The target is barrier-to-autointegration factor from Bdelloidea.

Target sequence: MSSTTSQKFRDFTSEPLKDKQLNEVPGLGPKLASNLEQSGITKAYELLGIYLTLLKNKEYFELWIRDNAGANRHQAKQCADSIDAFCSQFL

Starting nanobody, numbered sequentially along the chain: QVQLQESGGGLEQAGDSLRLSCAASGLTSGTYNSGWFRQAPGKEREFVAYIAKYSGSTYYTNSVKGRFTISRDNAKNTVYLQMNSLKPEDTAVYYCARALLVFPDYSEEEYDYWGQGTQVTVSS

The two are predicted to dock like this:
């Protein structure tokens, strides 16, 4: 049950990012986190960095995470939505 | 030691087909995104084709869409470029490249490893 009202989504978007792990990002389970870790990405703030590099373009970020982490369309959307909502709250 | 080696280049006539291969050694298969670039005489190196390591999605520069196909064989750690309906403007040195992470602009600066290149010449 991954939605914008889930506890994981609310936790992620309501507090500072600090050094949160990849598995705390909505849409990122153990498999996707492991894929990103194999590429040297270990922290949620690194995904924020990618999103900002893509100029907050959610569609480009969805493409990026599908290509580089192996997310399906649903997982990519969940991840992009949570990072975008975090940015709206804190940036 | 990481090495990428292109092969399959040669002299072709317009309309012919050619398949390029890029074998990698010293890299873990399936860990890298793969691309092909080319450089014509007197021009800058340009993006040709790309295949994503996880999704398997492919992307092509407009001038080769519908004519070229990128594919891979992870068991052989090899990437291919099938080049159909060749044109004289396809004449170039073709380079394969591998990257851990790739952005949608497919910039060559993102690629970590490069082959030495293979010449493709297409005559009228």
């Amino acid at each position: 049950m991954s939605s914008t009202t889930s506890q994981k989504f609310r936790d992620f978007t309501s507090e500072p990012l600090k050094d949160k792990q990849l598995n705390e990002v909505p849409g990122l389970g153990p498999k996707l986190a492991s894929n990103l870790e194999q590429s040297g990405i270990t922290k949620a703030y690194e995904l924020l960095g990618i999103y900002l590099t893509l100029l907050k373009n959610k569609e480009y970020f969805e493409l990026w995470i599908r290509d580089n982490a192996g997310a399906n369309r649903h997982q990519a959307k969940q991840c992009a939505d949570s990072i975008d909502a975090f940015c709206s709250q804190f940036l | 030691q990481v090495q990428l080696q292109e092969s399959g280049g040669g002299l072709e006539q317009a309309g012919d087909s050619l398949r390029l291969s890029c074998a990698a050694s010293g890299l873990t298969s399936g860990t890298y995104n793969s691309g092909w670039f080319r450089q014509a005489p007197g021009k800058e190196r340009e993006f040709v084709a790309y295949i994503a390591k996880y999704s398997g999605s492919t992307y092509y520069t407009n001038s080769v869409k519908g004519r070229f196909t990128i594919s891979r064989d992870n068991a052989k750690n090899t990437v291919y470029l099938q080049m159909n309906s060749l044109k004289p403007e396809d004449t170039a040195v073709y380079y394969c490249a591998r990257a851990l992470l790739v952005f949608p602009d497919y910039s060559e600066e993102e690629y970590d490893y490069w082959g030495q290149g293979t010449q493709v010449t297409v005559s009228s």

All structures and effects on binding described here come from computation rather than experiment.

## Variant 1: Y54I

Predicted binding after Y54I is weaker. In the starting design, which serves as the reference, Y54 of the binder's CDR2 lies against target N35, N68, A69 and G70. Isoleucine keeps the other contacts but loses N68. A flat ring probably covers this patch of amides and small residues better than a short, branched side chain can.

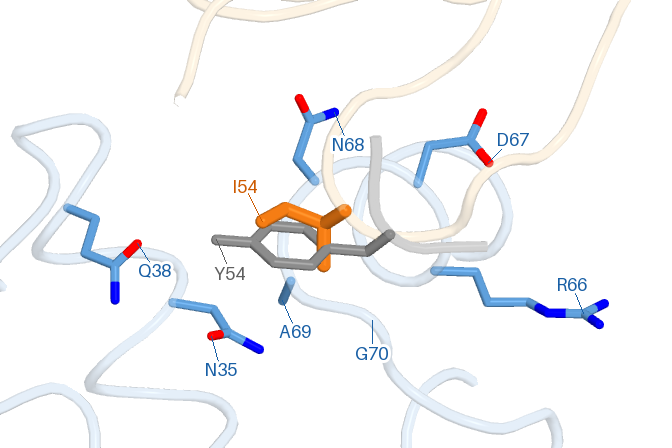
Y54I beside target N35, N68, A69 and G70, with the old side chain gray, the new one orange and the target's residues blue. Throughout, dashed lines are the polar contacts of just the one model drawn; only those that persist from model to model count as bonds in the text.

## Variant 2: L100G

The L100G variant, modelled in complex with the target, is seemingly a weaker binder. L100 in CDR3 only grazes target S39 and N68, as does the glycine, and binder Y54 even gains a backbone hydrogen bond to target D67. The contacts do not explain the loss, though glycine may leave the loop too flexible.

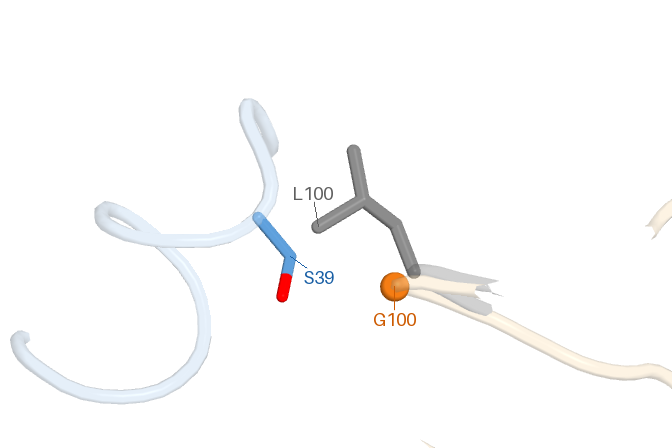
L100G near target S39.

## Variant 3: Y50W/L100Y

Carrying Y50W/L100Y, the predicted complex appears less stable than the reference. Binder Y50 in CDR2 originally just brushes target D67, and L100 is similarly marginal. With both enlarged, the binder cannot be placed with confidence. Crowding is plausible, but neither mutation can be singled out.

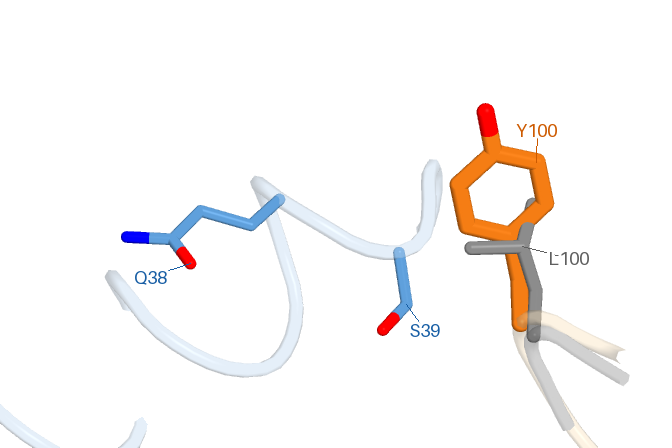
L100Y near target Q38 and S39.

## Variant 4: K53L/Y59L

With K53L/Y59L, the binder is predicted to rank below the reference. In CDR2, K53 donates a hydrogen bond to target S39 and rests on N68, while Y59 lies against target L63. Leucine at 53 has no side-chain donor and only skims target D67, and leucine at 59 makes no lasting contact. Either loss could account for the result.

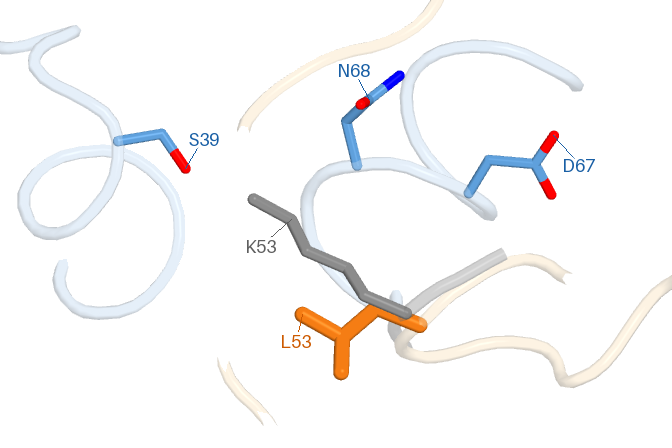
K53L with target S39, D67 and N68.

## Variant 5: T31R/F103L

On introducing T31R/F103L, predicted binding improves. T31 in CDR1 has no stable contact, whereas the longer arginine lies along target Q38 and hydrogen-bonds to its backbone. In CDR3, F103 covers target I50, T53, L54 and W64, a largely hydrophobic helical surface, and leucine retains only L54.

One mutation thus adds contacts and the other removes them, and this variant alone cannot apportion the gain. Both are carried into the new reference.

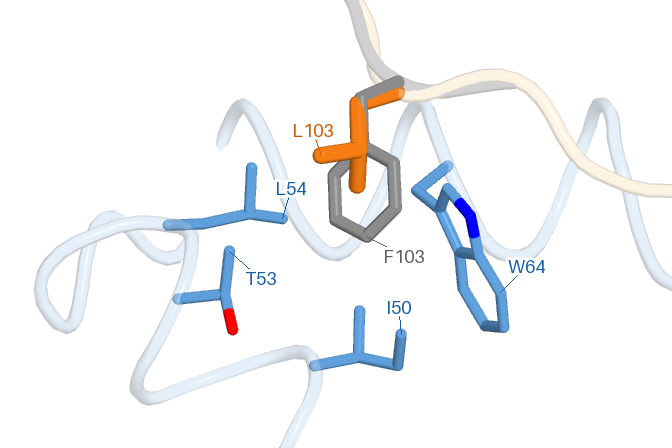
F103L against target I50, T53, L54 and W64.

## Variant 6: L101A

Binding after L101A is predicted to be much weaker. L101 in CDR3 nestles among target S39, I41, W64 and N68, while alanine hardly reaches W64 and N68. Elsewhere, binder R31 loses its hydrogen bond to target Q38 and L103 leaves target L54.

New backbone hydrogen bonds, from binder Y54 to target D67 and from binder L100 to target S39, do not compensate. The leucine seems to be a hydrophobic anchor that also helps to seat the other contacts.

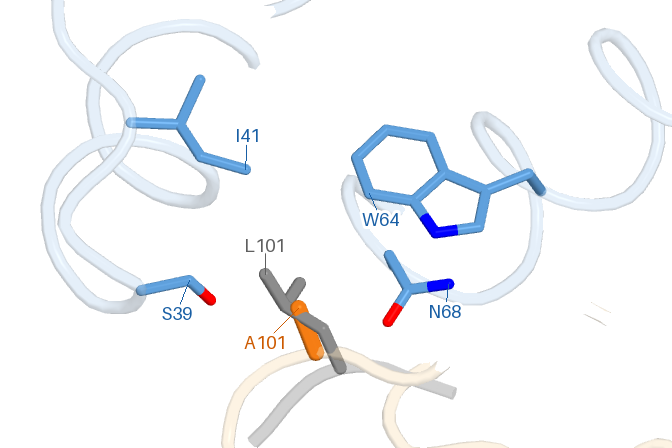
L101A among target S39, I41, W64 and N68.

## Variant 7: R31N

The modelled R31N variant is seemingly no different as a binder. Asparagine gives up both the packing and the hydrogen bond that arginine makes with target Q38, and binder L103 slips off target L54, at no evident cost. The Q38 contact therefore looks dispensable, which points indirectly to F103L as the source of the earlier gain. The reference keeps R31.

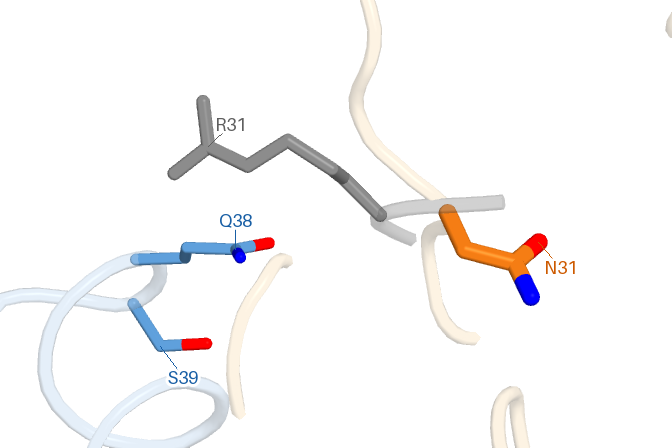
R31N near target Q38 and S39.

## Variant 8: N33L

Carrying N33L, the computed complex appears far less stable than the reference. N33 in CDR1 hydrogen-bonds to target N68, and with leucine in its place no reliable binding geometry emerges. Leucine is similar in size but cannot form that bond. Since binder K53, Y54, L101 and V102 also converge on N68, this residue probably needs a polar partner when it is enclosed.

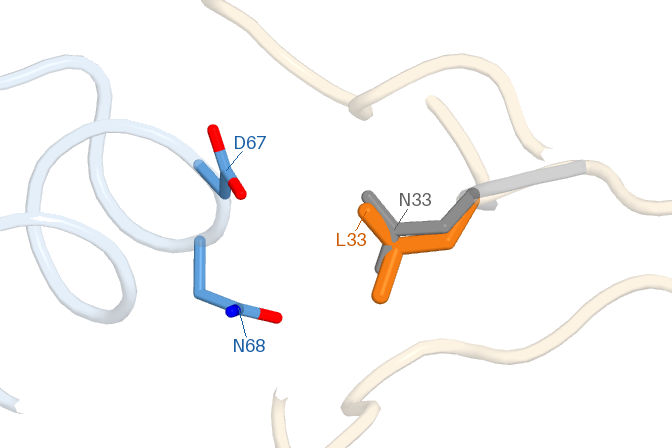
N33L beside target D67 and N68.

## Variant 9: Y54N

With Y54N, the binder is expected to rank far below the reference. The tyrosine's packing on target N35, N68, A69 and G70 gives way to a model with no dependable placement. Isoleucine preserves part of that packing at a smaller cost, so the position seems to need a broad surface that a small polar amide cannot supply.

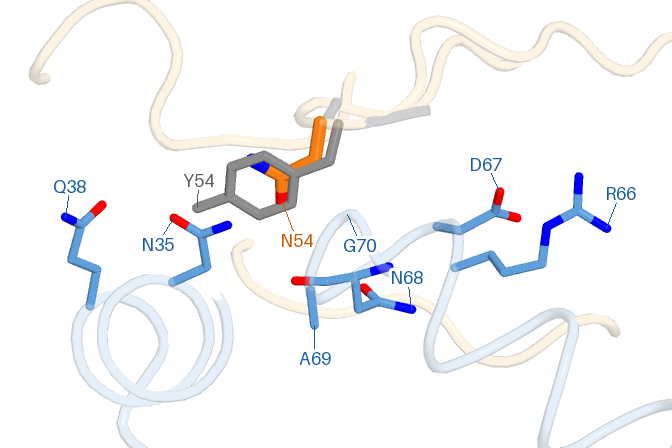
Y54N near target N35, N68, A69 and G70.

## Variant 10: Y111F

With the CDR3 mutation Y111F, predicted binding improves. Neither residue makes a persistent contact with the target, so direct contacts offer no explanation. Removing the hydroxyl might alter how the loop settles against the nanobody's own body, but that is conjecture. F111 joins R31 and L103 in the reference.

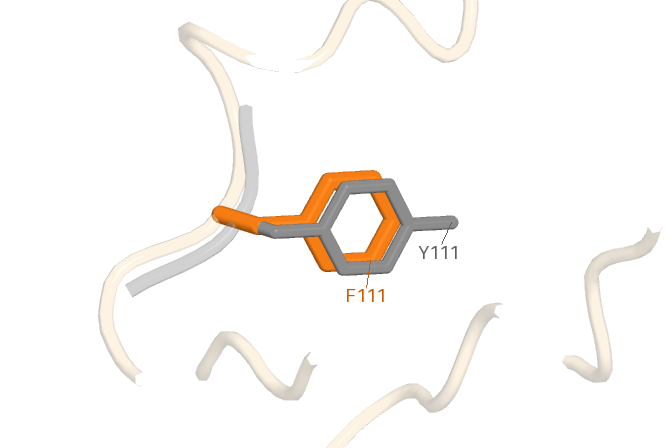
Y111F, with no target residue close enough to be drawn.

## Variant 11: S55D

Predicted binding after S55D is much weaker. S55 in CDR2 hydrogen-bonds to target D67. Aspartate forms a salt bridge with target R66, but also sets its negative charge beside that of D67. Hydrogen bonds present in the current reference, from binder Y54 to target N35 and from binder Y59 to D67, disappear as well.

Repulsion and the disturbed network probably outweigh the new ion pair. A charge has to suit all of its neighbours.

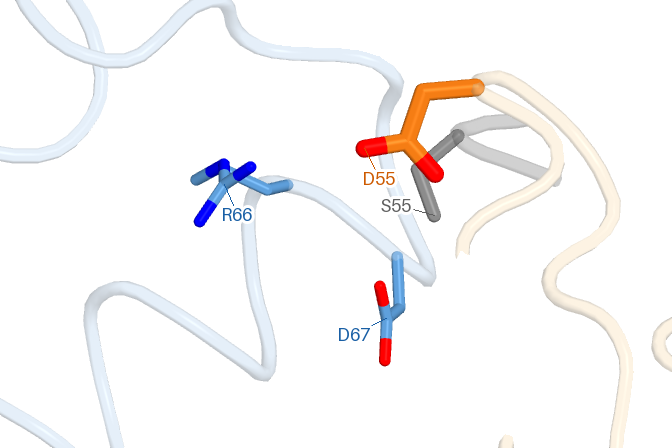
S55D beside target R66 and D67.

## Variant 12: L103F

The L103F variant, modelled with the target, is seemingly a weaker binder. L103 now touches target I50 and L54, and restoring phenylalanine extends this to T53 and W64. However, binder P104 moves from target L54 to L63, binder L100 stops packing on target S39, and binder Y54 loses its hydrogen bond to target N35.

The ring may win its extra contacts by displacing the loop. This reversion isolates position 103 and supports leucine, which stays.

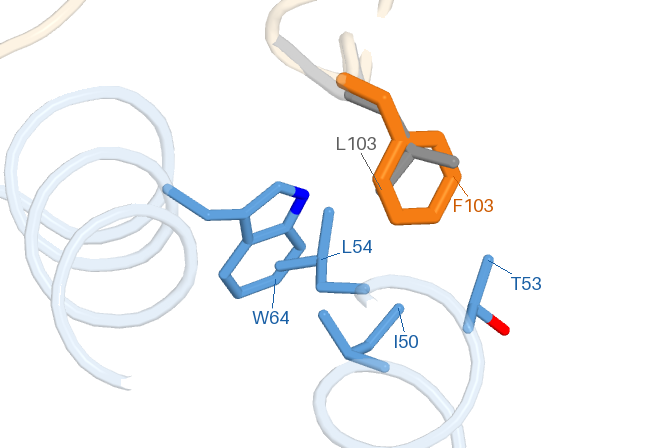
L103F against target I50, T53, L54 and W64.

## Variant 13: E110Q

Carrying E110Q, the predicted complex appears more stable than the reference. This CDR3 position has no sustained target contact as either glutamate or glutamine, so the cause is unclear. The mutation removes a negative charge from an acidic stretch of the binder, which could ease repulsion within the loop or, at longer range, with target D67. Q110 is carried forward.

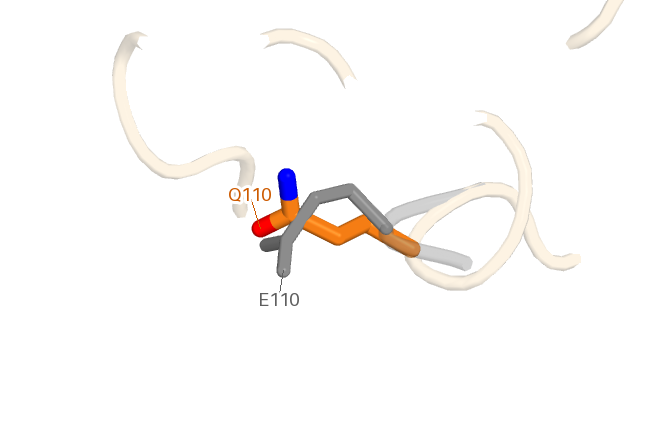
E110Q, with no target residue near enough to be shown.

## Variant 14: L103F with Q110 in place

With L103F, the binder is again predicted to rank below the reference. Phenylalanine once more adds target T53 and W64 to the leucine's contacts with I50 and L54. Binder L101 also gains packing on W64, and binder P104 on target L63.

This time no contact is lost, so the broken contacts of the previous reversion cannot be the whole explanation. Leucine may simply fit with less strain, and touching more of the target does not guarantee a better prediction.

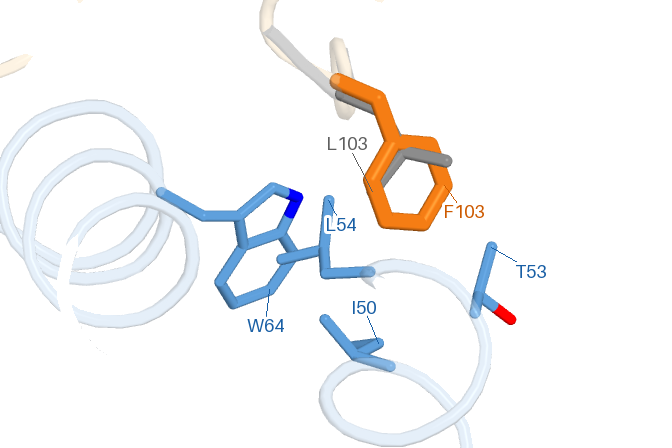
L103F in the Q110 background, with target I50, T53, L54 and W64.

## Variant 15: A52L

On introducing A52L, predicted binding suffers badly. The methyl group of A52 in CDR2 sits against target D67, and the leucine variant has no trustworthy docked arrangement. There is probably no room for a larger side chain, which could push CDR2 away from the aspartate that binder S55 and Y59 hydrogen-bond to.

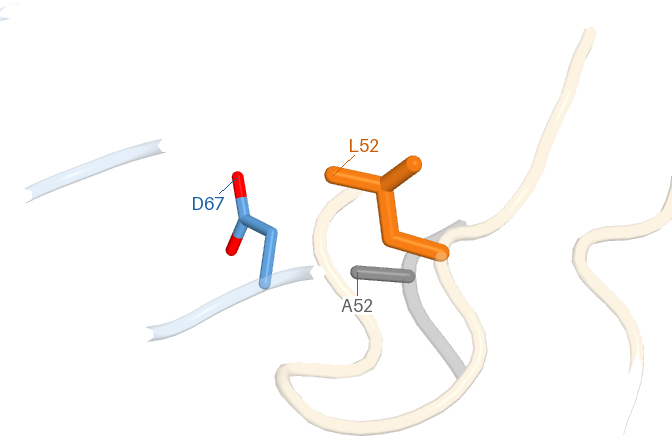
A52L next to target D67.

## Variant 16: Y50F

Predicted binding after Y50F is about the same. In this reference, binder Y50 makes only glancing contact with target N68, and phenylalanine has no steady contact. The hydroxyl evidently contributes little, as befits a peripheral position. Y50 is retained.

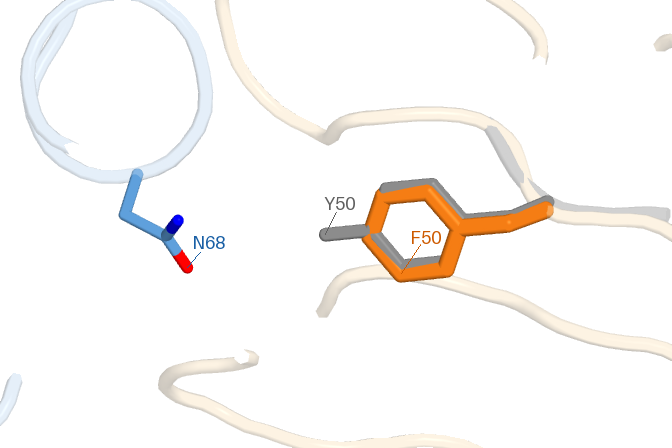
Y50F near target N68.

## Variant 17: Y59N/Y106R

The modelled Y59N/Y106R variant is seemingly a far weaker binder. Binder Y59 packs against target L63 and D67 and hydrogen-bonds to D67, all of which asparagine loses. In CDR3, arginine exchanges the faint contact of Y106 with target L63 for a salt bridge to D67.

The two effects cannot be separated, but as with S55D, a new salt bridge fails to rescue a variant that gives up an existing hydrogen bond to D67.

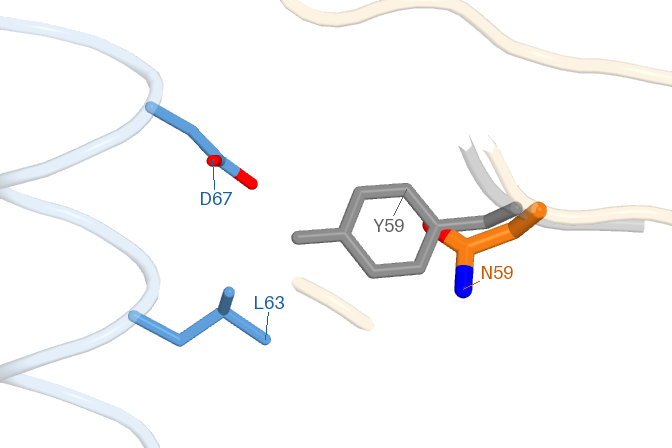
Y59N beside target L63 and D67.

## Variant 18: Y54F/Y59D

Carrying Y54F/Y59D, the computed complex appears less stable than the reference. Binder F54 preserves the packing on target N35 and D67 through G70, along with the backbone hydrogen bond to D67, but lacks the hydroxyl that bonds to N35. Binder D59 abandons target L63 and D67 and introduces a negative charge near an acidic site.

The larger loss of contact is at 59, although neither mutation is tested alone. The reference keeps both tyrosines.

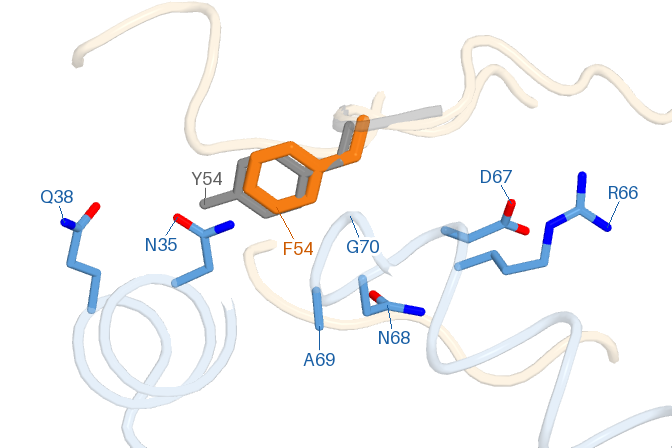
Y54F with target N35, D67, N68, A69 and G70.

## The resulting design

The best design carries T31R/F103L/E110Q/Y111F. It is predicted to bind far better than the starting nanobody, and its interface is modelled with confidence.

Final sequence: QVQLQESGGGLEQAGDSLRLSCAASGLTSGRYNSGWFRQAPGKEREFVAYIAKYSGSTYYTNSVKGRFTISRDNAKNTVYLQMNSLKPEDTAVYYCARALLVLPDYSEEQFDYWGQGTQVTVSS

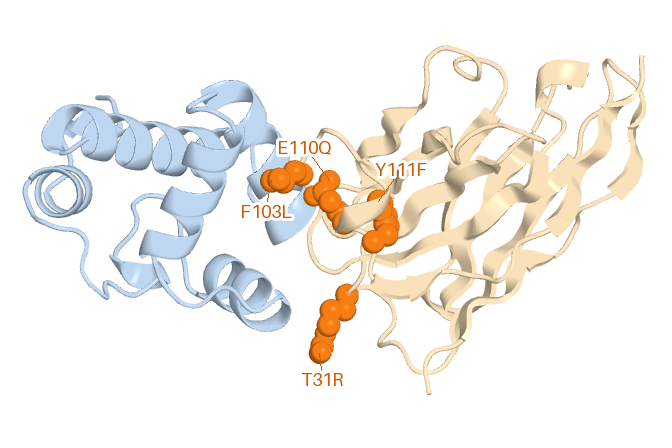
The whole final complex, with the target pale blue, the binder pale orange and the side chains that differ from the start as orange spheres.

## What the target asks of a binder

The predictions favor a close polar fit around target D67 and N68. On the binder, this means asparagine at 33 to hydrogen-bond with N68, supported by the backbone of V102, a small residue at 52, and a neutral hydrogen-bond donor such as serine at 55. Position 54 is best served by tyrosine, whose ring spans the patch from N35 to G70. K53, reaching target S39, and Y59, engaging target L63 and D67, also look worth keeping, although they are only ever changed alongside other residues.

In CDR3, the predictions favor aliphatic packing: L101 against target S39, I41 and N68, and leucine rather than phenylalanine at 103 against target I50 and L54, with P104 resting on target L54 and Y60. Q110 and F111 help without steady target contact, for reasons that remain uncertain. Binder positions 31 and 50 tolerate asparagine and phenylalanine, respectively.

The changes to avoid are bulk at 52, a nonpolar residue at 33, negative charge at 55, and loss of side-chain surface at 54, 100 or 101. In these models, extra contacts and new salt bridges count for less than preserving the fit around D67 and N68.